The starting design is a 65-residue minibinder that lays two helices across the strands of its target, the UPF0237 protein CD630_26270.

Target: MKAILTVIGKDKPGIVAGISDELYKQNINIVDISQKILQDYFTMIMIVDLEKSLNSFEKTVEDLVERGKKLSVDVKIQREEIFNSMHNL

Starting design: SSREEIDEIVLDFAQTLRAIVEPLKREGEMDEKVKRAAREVIEKLERRAYSPRIKRYLREMKASL

This is the structural model for those sequences.
């Protein structure tokens, strides 16, 4: 099962490291990552694979959003439905 | 549904991105590297959106860069 994860906020050191660390701790694989800096703003879109996640999706959302707050960035995540898999996620 | 929830995330991200990009455009401060980065983000969002209306919004934002 794939999910889309978005991160946006003022750029600073440690954003990727903090988000990736949270994913690692939950055994969530990163399938695709697109990160761009727009002036002073960090933007990132990830596709992640929840198949082997250690936690419920609800817990994953809570932990990622909380980590985003500590990093002062907006973090959002939502699962994709099966028919979306044709987009090669 | 998860389609609508994904579309809400995509639209919210796109609106935030627009708020970052619009002042840069008005002040003539978007160099080609910034334009290219913005297009790539918009294109990624467009591929994730389900709503034709949201896809159109994204295509229009991209064209305005």
């Amino acid at each position: 099962m794939k999910a889309i994860l978005t991160v946006i906020g003022k750029d600073k050191p440690g954003i990727v490291a903090g988000i990736s660390d949270e994913l690692y701790k939950q055994n969530i694989n990163i399938v695709d990552i697109s990160q761009k800096i727009l002036q002073d703003y960090f933007t990132m879109i990830m596709i992640v694979d929840l198949e082997k996640s250690l936690n419920s999706f609800e817990k994953t959302v809570e932990d990622l959003v909380e980590r985003g707050k500590k990093l002062s960035v907006d973090v959002k995540i939502q699962r994709e439905e099966i028919f979306n898999s044709m987009h090669n996620l | 549904s998860s389609r609508e929830e994904i579309d809400e995330i995509v639209l919210d991200f796109a609106q935030t991105l627009r708020a970052i990009v619009e002042p840069l455009k008005r002040e003539g401060e978007m160099d080609e590297k910034v334009k290219r980065a913005a297009r790539e983000v918009i294109e990624k969002l467009e591929r994730r959106a389900y709503s034709p209306r949201i896809k159109r919004y994204l295509r229009e934002m991209k064209a305005s860069l």

On the binder's first helix, I6, I9 and F13 cover a largely nonpolar patch that includes target I4, T6, I8 and I45. The second helix adds packing of its own and three salt bridges: binder E40 to target K36, binder K44 to target D32, and binder R48 to target E80.

All structures and outcomes here are computed rather than measured, with each mutation judged by how a structure prediction model rates the interface. Every step mutates the working design, meaning the best binder so far, and is compared with it. Residues belong to the binder unless marked as the target's.

## Step 1: I6D

What does I6D do near the start of the first helix?

Prediction: Binding is weaker in the model, and the starting design stays. I6 rests against target I4, Q78 and E80, whereas the variant cannot be placed with confidence. Aspartate probably gives up nonpolar contact while bringing a negative charge close to target E80.

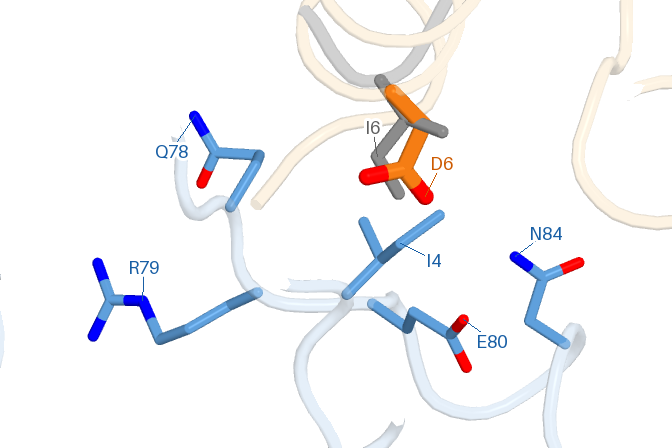
I6D laid onto the earlier design's pose, with the old side chain in gray, the new one in orange and target residues, including I4, Q78 and E80, in blue. Here and below, any dashes link polar atoms that lie close in one sampled model; some don't hold up in repeat predictions, and the text doesn't count them.

## Step 2: I9L+E29K+R48L

How does the design fare with I9L+E29K+R48L, spread over both helices and the connecting loop?

Prediction: It is far more likely to bind, by the model, and becomes the working design. L9 keeps the contacts of I9 with target K76, I77 and Q78 and adds target T6. Position 29 only grazes target Q39, before and after. L48 stays against target I4 but gives up target I47 and the salt bridge to target E80, which now hydrogen-bonds to binder Y50. A better nonpolar fit may contribute, but no single mutation can take the credit.

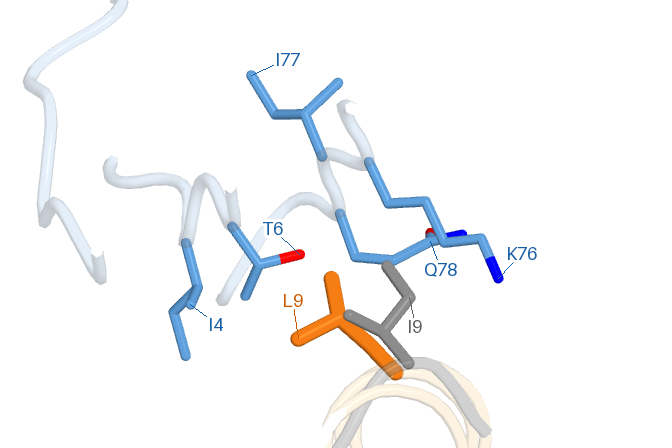
I9L beside target I4, T6, K76, I77 and Q78.

## Step 3: E5T+L9D+D12E

What follows from E5T+L9D+D12E along one face of the first helix?

Prediction: The set is predicted to impair binding and is dropped. T5 still touches target Q78. E12 keeps the salt bridge to target K76 but lies near the like charge of target D74. D9 gains a hydrogen bond to target Q78 while losing target T6 and I77. Putting a charge in leucine's place is a plausible cost, though it is not tested alone.

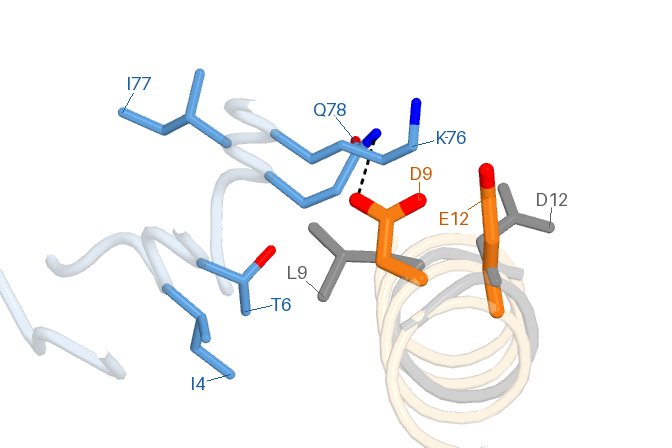
L9D and D12E with target I4, T6, K76, I77 and Q78.

## Step 4: F13V

How does the middle of the first helix respond to F13V?

Prediction: Predicted binding is much weaker, so F13 stays. Its ring spans target T6, I8 and I45, while valine reaches only target T6. The short side chain probably leaves the two target isoleucines poorly covered.

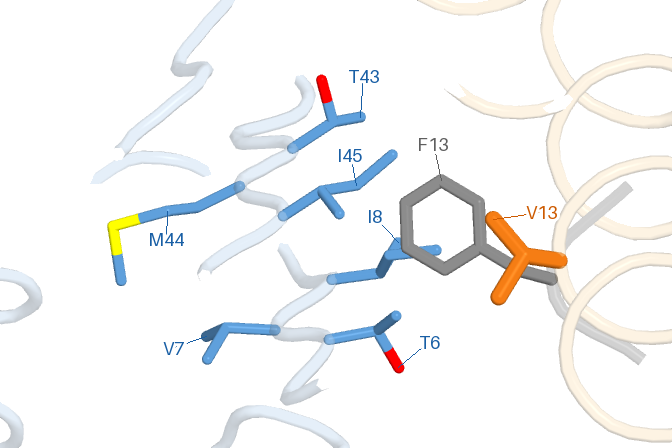
F13V facing target T6, I8, T43 and I45.

## Step 5: F13L+I20F+K44S

What is the combined effect of F13L+I20F+K44S?

Prediction: The variant is expected to be a far weaker binder and is set aside. In the working design, F13 covers the central patch, I20 meets target I8 and Y41, and K44 pairs with target D32 while touching target I45. The model finds no reliable placement for the variant, so there are no new contacts to show which change matters most.

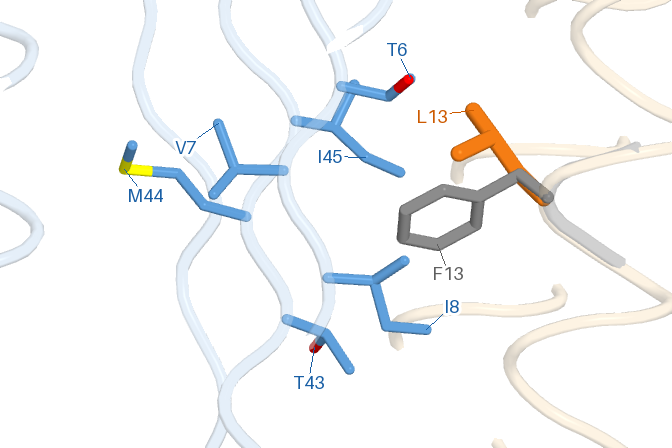
F13L laid onto the earlier design's pose, near target T6, I8, T43 and I45.

## Step 6: A37N

What happens with A37N on the second helix?

Prediction: Predicted binding is much stronger, and A37N joins the working design. Like alanine, asparagine lies against target K36, but it also hydrogen-bonds to the backbone of target I37. A side-chain amide is well suited to pairing with exposed backbone groups on a strand, which probably explains the gain.

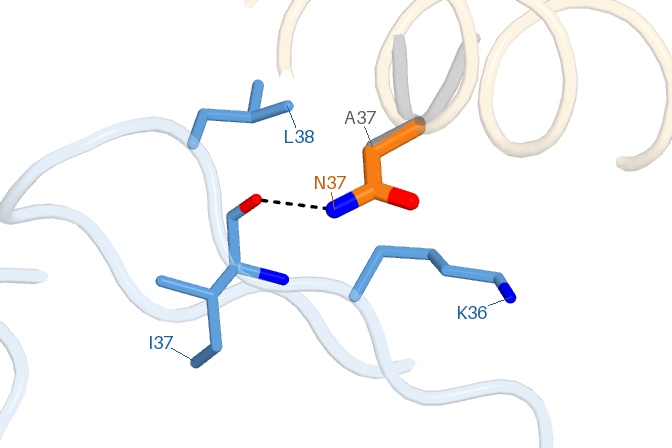
A37N alongside target K36, I37 and L38.

## Step 7: L9V

Does L9V change how the first helix holds the target?

Prediction: It is predicted to be very harmful, and L9 is retained. Leucine now touches target I4, T6, K76 and Q78, and valine keeps only the last of these. Binder E5 gains a hydrogen bond to target Q78, but this apparently cannot make up for the lost packing.

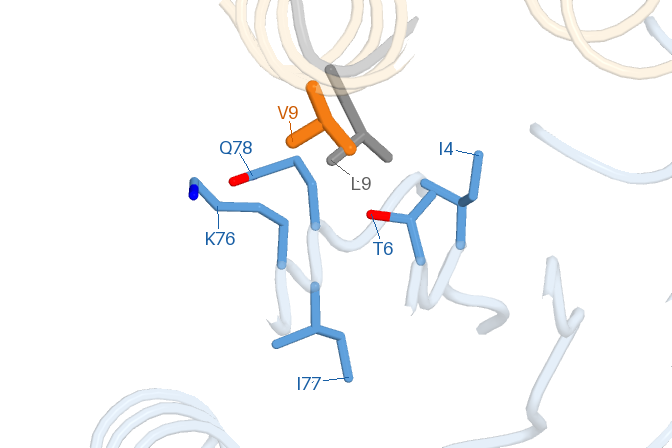
L9V among target I4, T6, K76 and Q78.

## Step 8: L24F

What does L24F do at the far end of the first helix?

Prediction: The model makes binding much less likely, so L24 remains. Both side chains lean on target Q39, and elsewhere binder L9 shifts from target I4 to target I77. The ring may nudge the helix, but these small differences do not explain so large an effect.

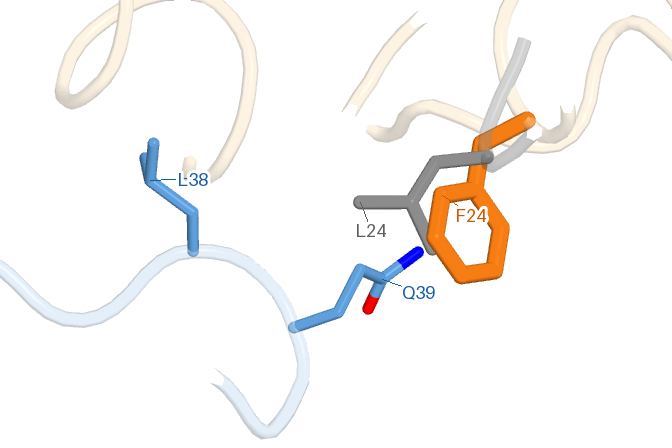
L24F next to target L38 and Q39.

## Step 9: N37S

How does N37S, an exchange of one polar side chain for another, turn out?

Prediction: A much weaker binder is expected, and N37 stays. Serine still touches target K36 but makes no hydrogen bond to the backbone of target I37. Its side chain is probably too short to bridge the distance.

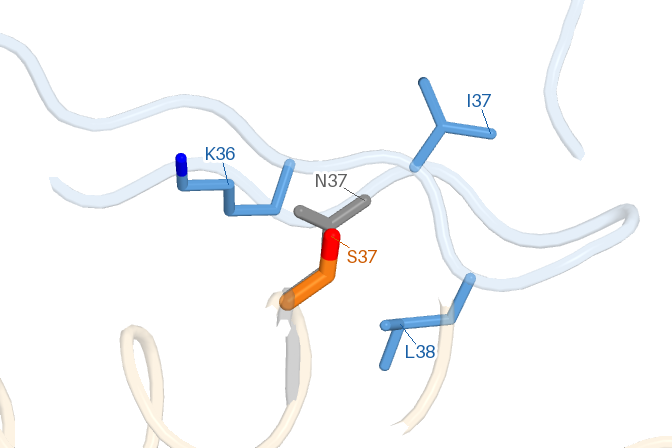
N37S with target K36, I37 and L38.

## Step 10: E5R

What comes of the charge reversal E5R, early in the first helix?

Prediction: It is predicted to improve binding and is carried forward. Either residue rests on target Q78, so the contacts offer no clear explanation. One possibility is that a positive charge better suits a region containing target E80 and E81, although no new salt bridge appears.

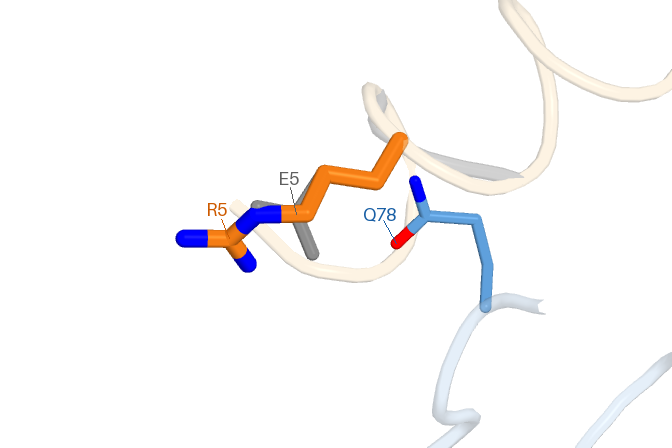
E5R beside target Q78.

## Step 11: K44W

How does the second helix take K44W?

Prediction: Modelled binding is weaker, and the working design keeps K44. Lysine forms a salt bridge with target D32 and touches target I45. Tryptophan spreads over target D32, I33, S34, I45 and I47, but cannot pair with the acid's charge, and binder F13 loses contact with target T43. The broader coverage seems not to repay these losses.

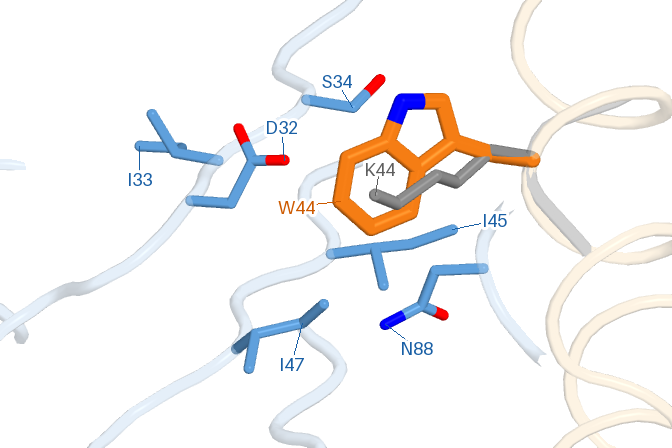
K44W with target D32, I33, S34, I45 and I47.

## Step 12: I20F+E40D+R47A

What results from I20F+E40D+R47A across the two helices?

Prediction: Together they are predicted to impair binding severely, and none is kept. F20 still meets target I8 and Y41, and D40 preserves the salt bridge to target K36. A47 loses both the packing and the backbone hydrogen bond that arginine makes with target L89. That is the most visible loss, but the extra bulk at 20 or shorter reach at 40 could also matter.

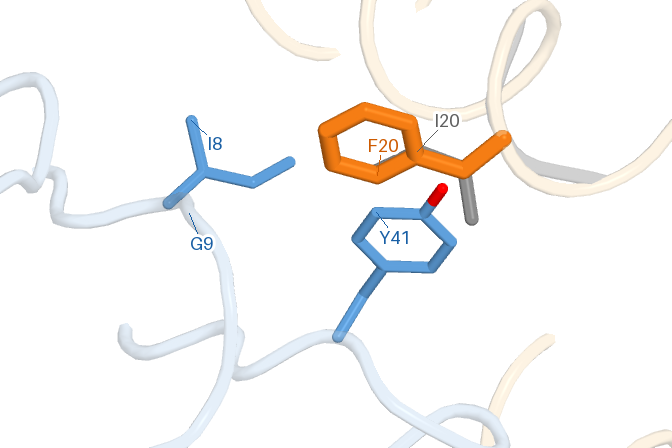
I20F near target I8, G9 and Y41.

## Step 13: Y50H

Does Y50H, in the loop after the second helix, make a difference?

Prediction: It is predicted to be harmless but no real help, so Y50 stays. Tyrosine lies against target E80 and hydrogen-bonds both to it and to the backbone of target I82, while histidine only brushes target E80. Those bonds may add little because water can satisfy the same groups.

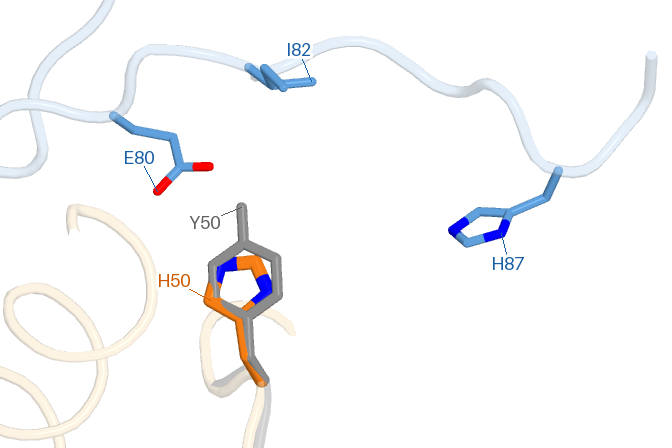
Y50H beside target E80, I82 and H87.

## Step 14: N37T

What does N37T do where the second helix meets the target's strand?

Prediction: The variant is much less likely to bind, by the model, and is not adopted. Threonine touches target K36 and L38 but lacks the bond to the backbone of target I37. The salt bridge between binder K44 and target D32 also disappears. Alanine, serine and threonine all miss that backbone bond, which supports it as the source of asparagine's advantage.

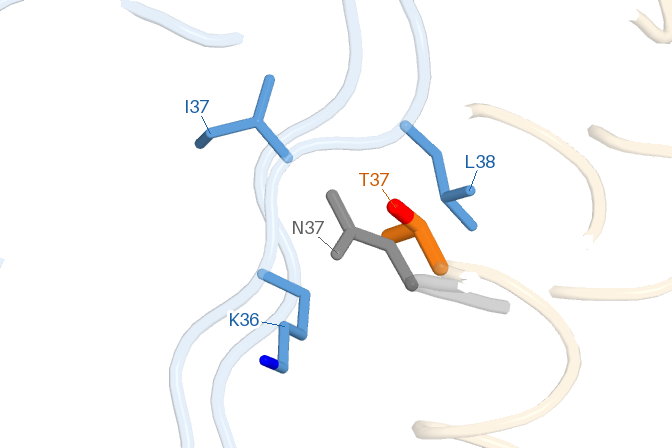
N37T alongside target K36, I37 and L38.

## Step 15: S2R+K44F+L45W

How does the interface respond to S2R+K44F+L45W?

Prediction: Computed binding is far weaker, leaving the working design unchanged. Beforehand, S2 touches target E81, K44 pairs with target D32, and both K44 and L45 contact target I45. The variant has no dependable modelled position. Adjacent aromatic rings may crowd the second helix's interface, and phenylalanine cannot form the salt bridge, but the cause is uncertain.

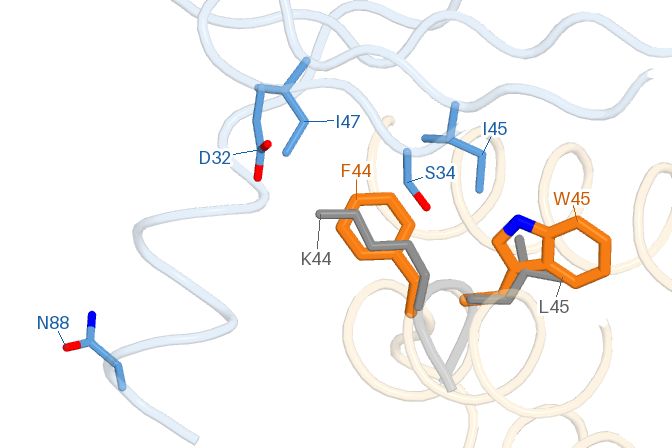
K44F and L45W laid onto the earlier design's pose, near target D32, S34, I45 and I47.

## Step 16: L17M+I20V+L48I

What do the nonpolar exchanges L17M+I20V+L48I add up to?

Prediction: They are predicted to be very harmful and are discarded. M17 keeps the contact with target L38, V20 holds target Y41 but loses target I8, and I48 touches target L89 as well as target I4. Binder K44 also leaves target D32 and I45 for target L89. Modest changes in shape may thus disturb neighbouring contacts, though the blame cannot be divided.

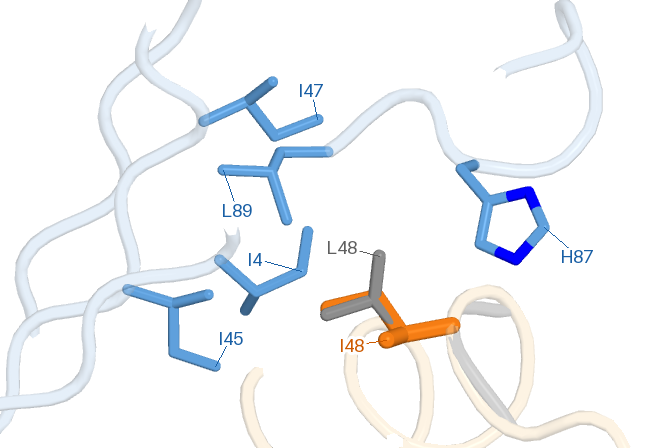
L48I with target I4, I45, I47 and L89.

## Step 17: V41R

What is the effect of V41R in the middle of the second helix?

Prediction: This is expected to be a much weaker binder, so V41 remains. Arginine keeps valine's contact with target K36 and adds hydrogen bonds to the side chain and backbone of target S34. However, binder F13 loses target T43, binder I20 loses target I8, and binder V34 loses target L38. Making room for a long, charged residue probably unsettles the surrounding packing.

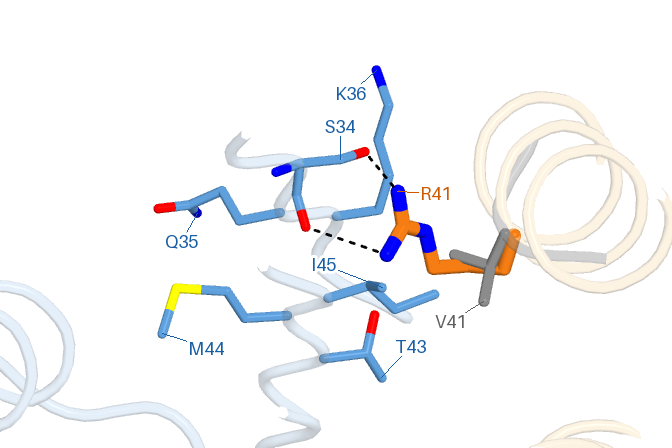
V41R among target S34, K36, T43 and I45.

## Step 18: F13L

How does F13L fare on its own?

Prediction: Predicted binding weakens sharply, and F13 is kept. Leucine holds target T6, I8 and I45 but not target T43, and binder I6 and V34 lose touch with target Q78 and L38, respectively. Being nonpolar seems insufficient here without the ring's size and reach.

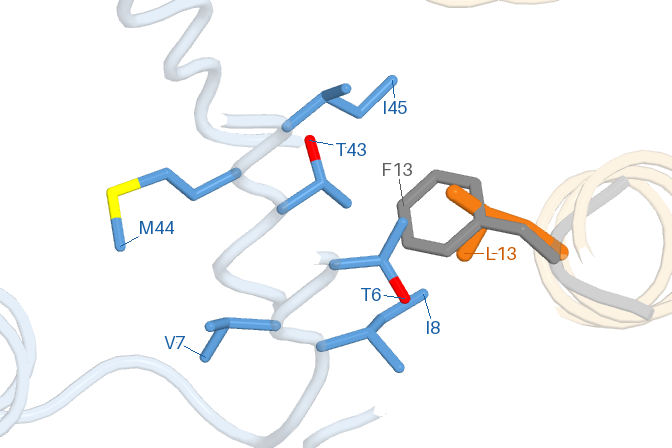
F13L facing target T6, I8, T43 and I45.

## Step 19: F13R

What happens when F13R puts a charge at the same position?

Prediction: Binding is about as likely as before, by the model, and the working design retains F13. Arginine keeps target T6 and I8, gives up target T43 and I45, and forms a salt bridge with target D74, despite lying against the like-charged target K76. Its long stem and charge pairing may offset the missing ring in a way that valine and leucine cannot.

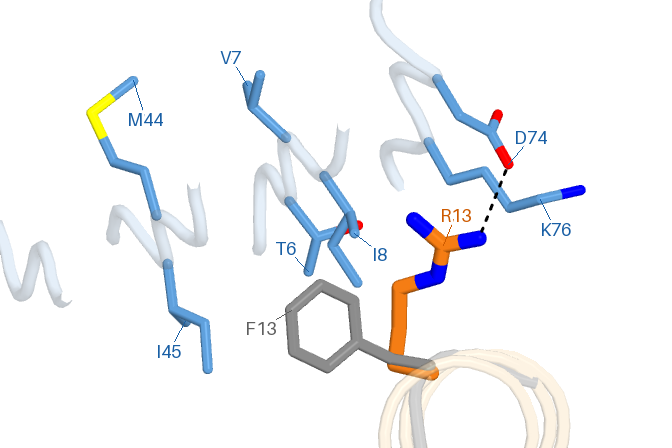
F13R with target T6, I8, I45, D74 and K76.

## What the target wants

The best design overall carries E5R+I9L+E29K+A37N+R48L. Its interface is modelled with confidence, and its predicted binding is much stronger than that of the starting design.

Final design: SSRERIDELVLDFAQTLRAIVEPLKREGKMDEKVKRNAREVIEKLERLAYSPRIKRYLREMKASL

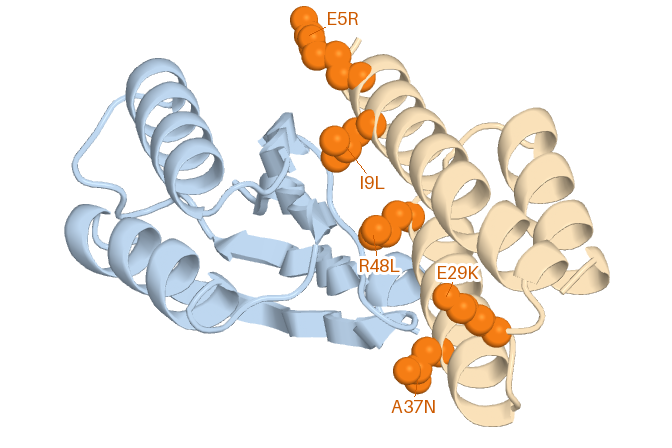
The whole final complex, with the target in pale blue, the binder in pale orange and the side chains that differ from the start as orange spheres.

On the first helix, the predictions favor close nonpolar packing over target I4, T6, I8 and I45, with isoleucine at 6, leucine at 9 and phenylalanine at 13. Arginine is a comparable option at 13, where it reaches target D74. At the ends of this helix, they prefer arginine to glutamate at 5 and leucine to phenylalanine at 24, for reasons the contacts leave open.

On the second helix, they favor asparagine at 37 to bond with the backbone of target I37, a compact valine at 41, and lysine at 44 to pair with target D32. Support for I20, R47 and L48 is less direct, since those positions change only in combinations, and the hydrogen bonds of Y50 appear dispensable.

The predictions argue against aspartate at 6, smaller side chains at 9 or 13, residues that miss the backbone bond at 37, and bulky replacements at 41 or 44. Extra contacts at one position are no assurance of stronger predicted binding when existing packing or charge pairs are lost.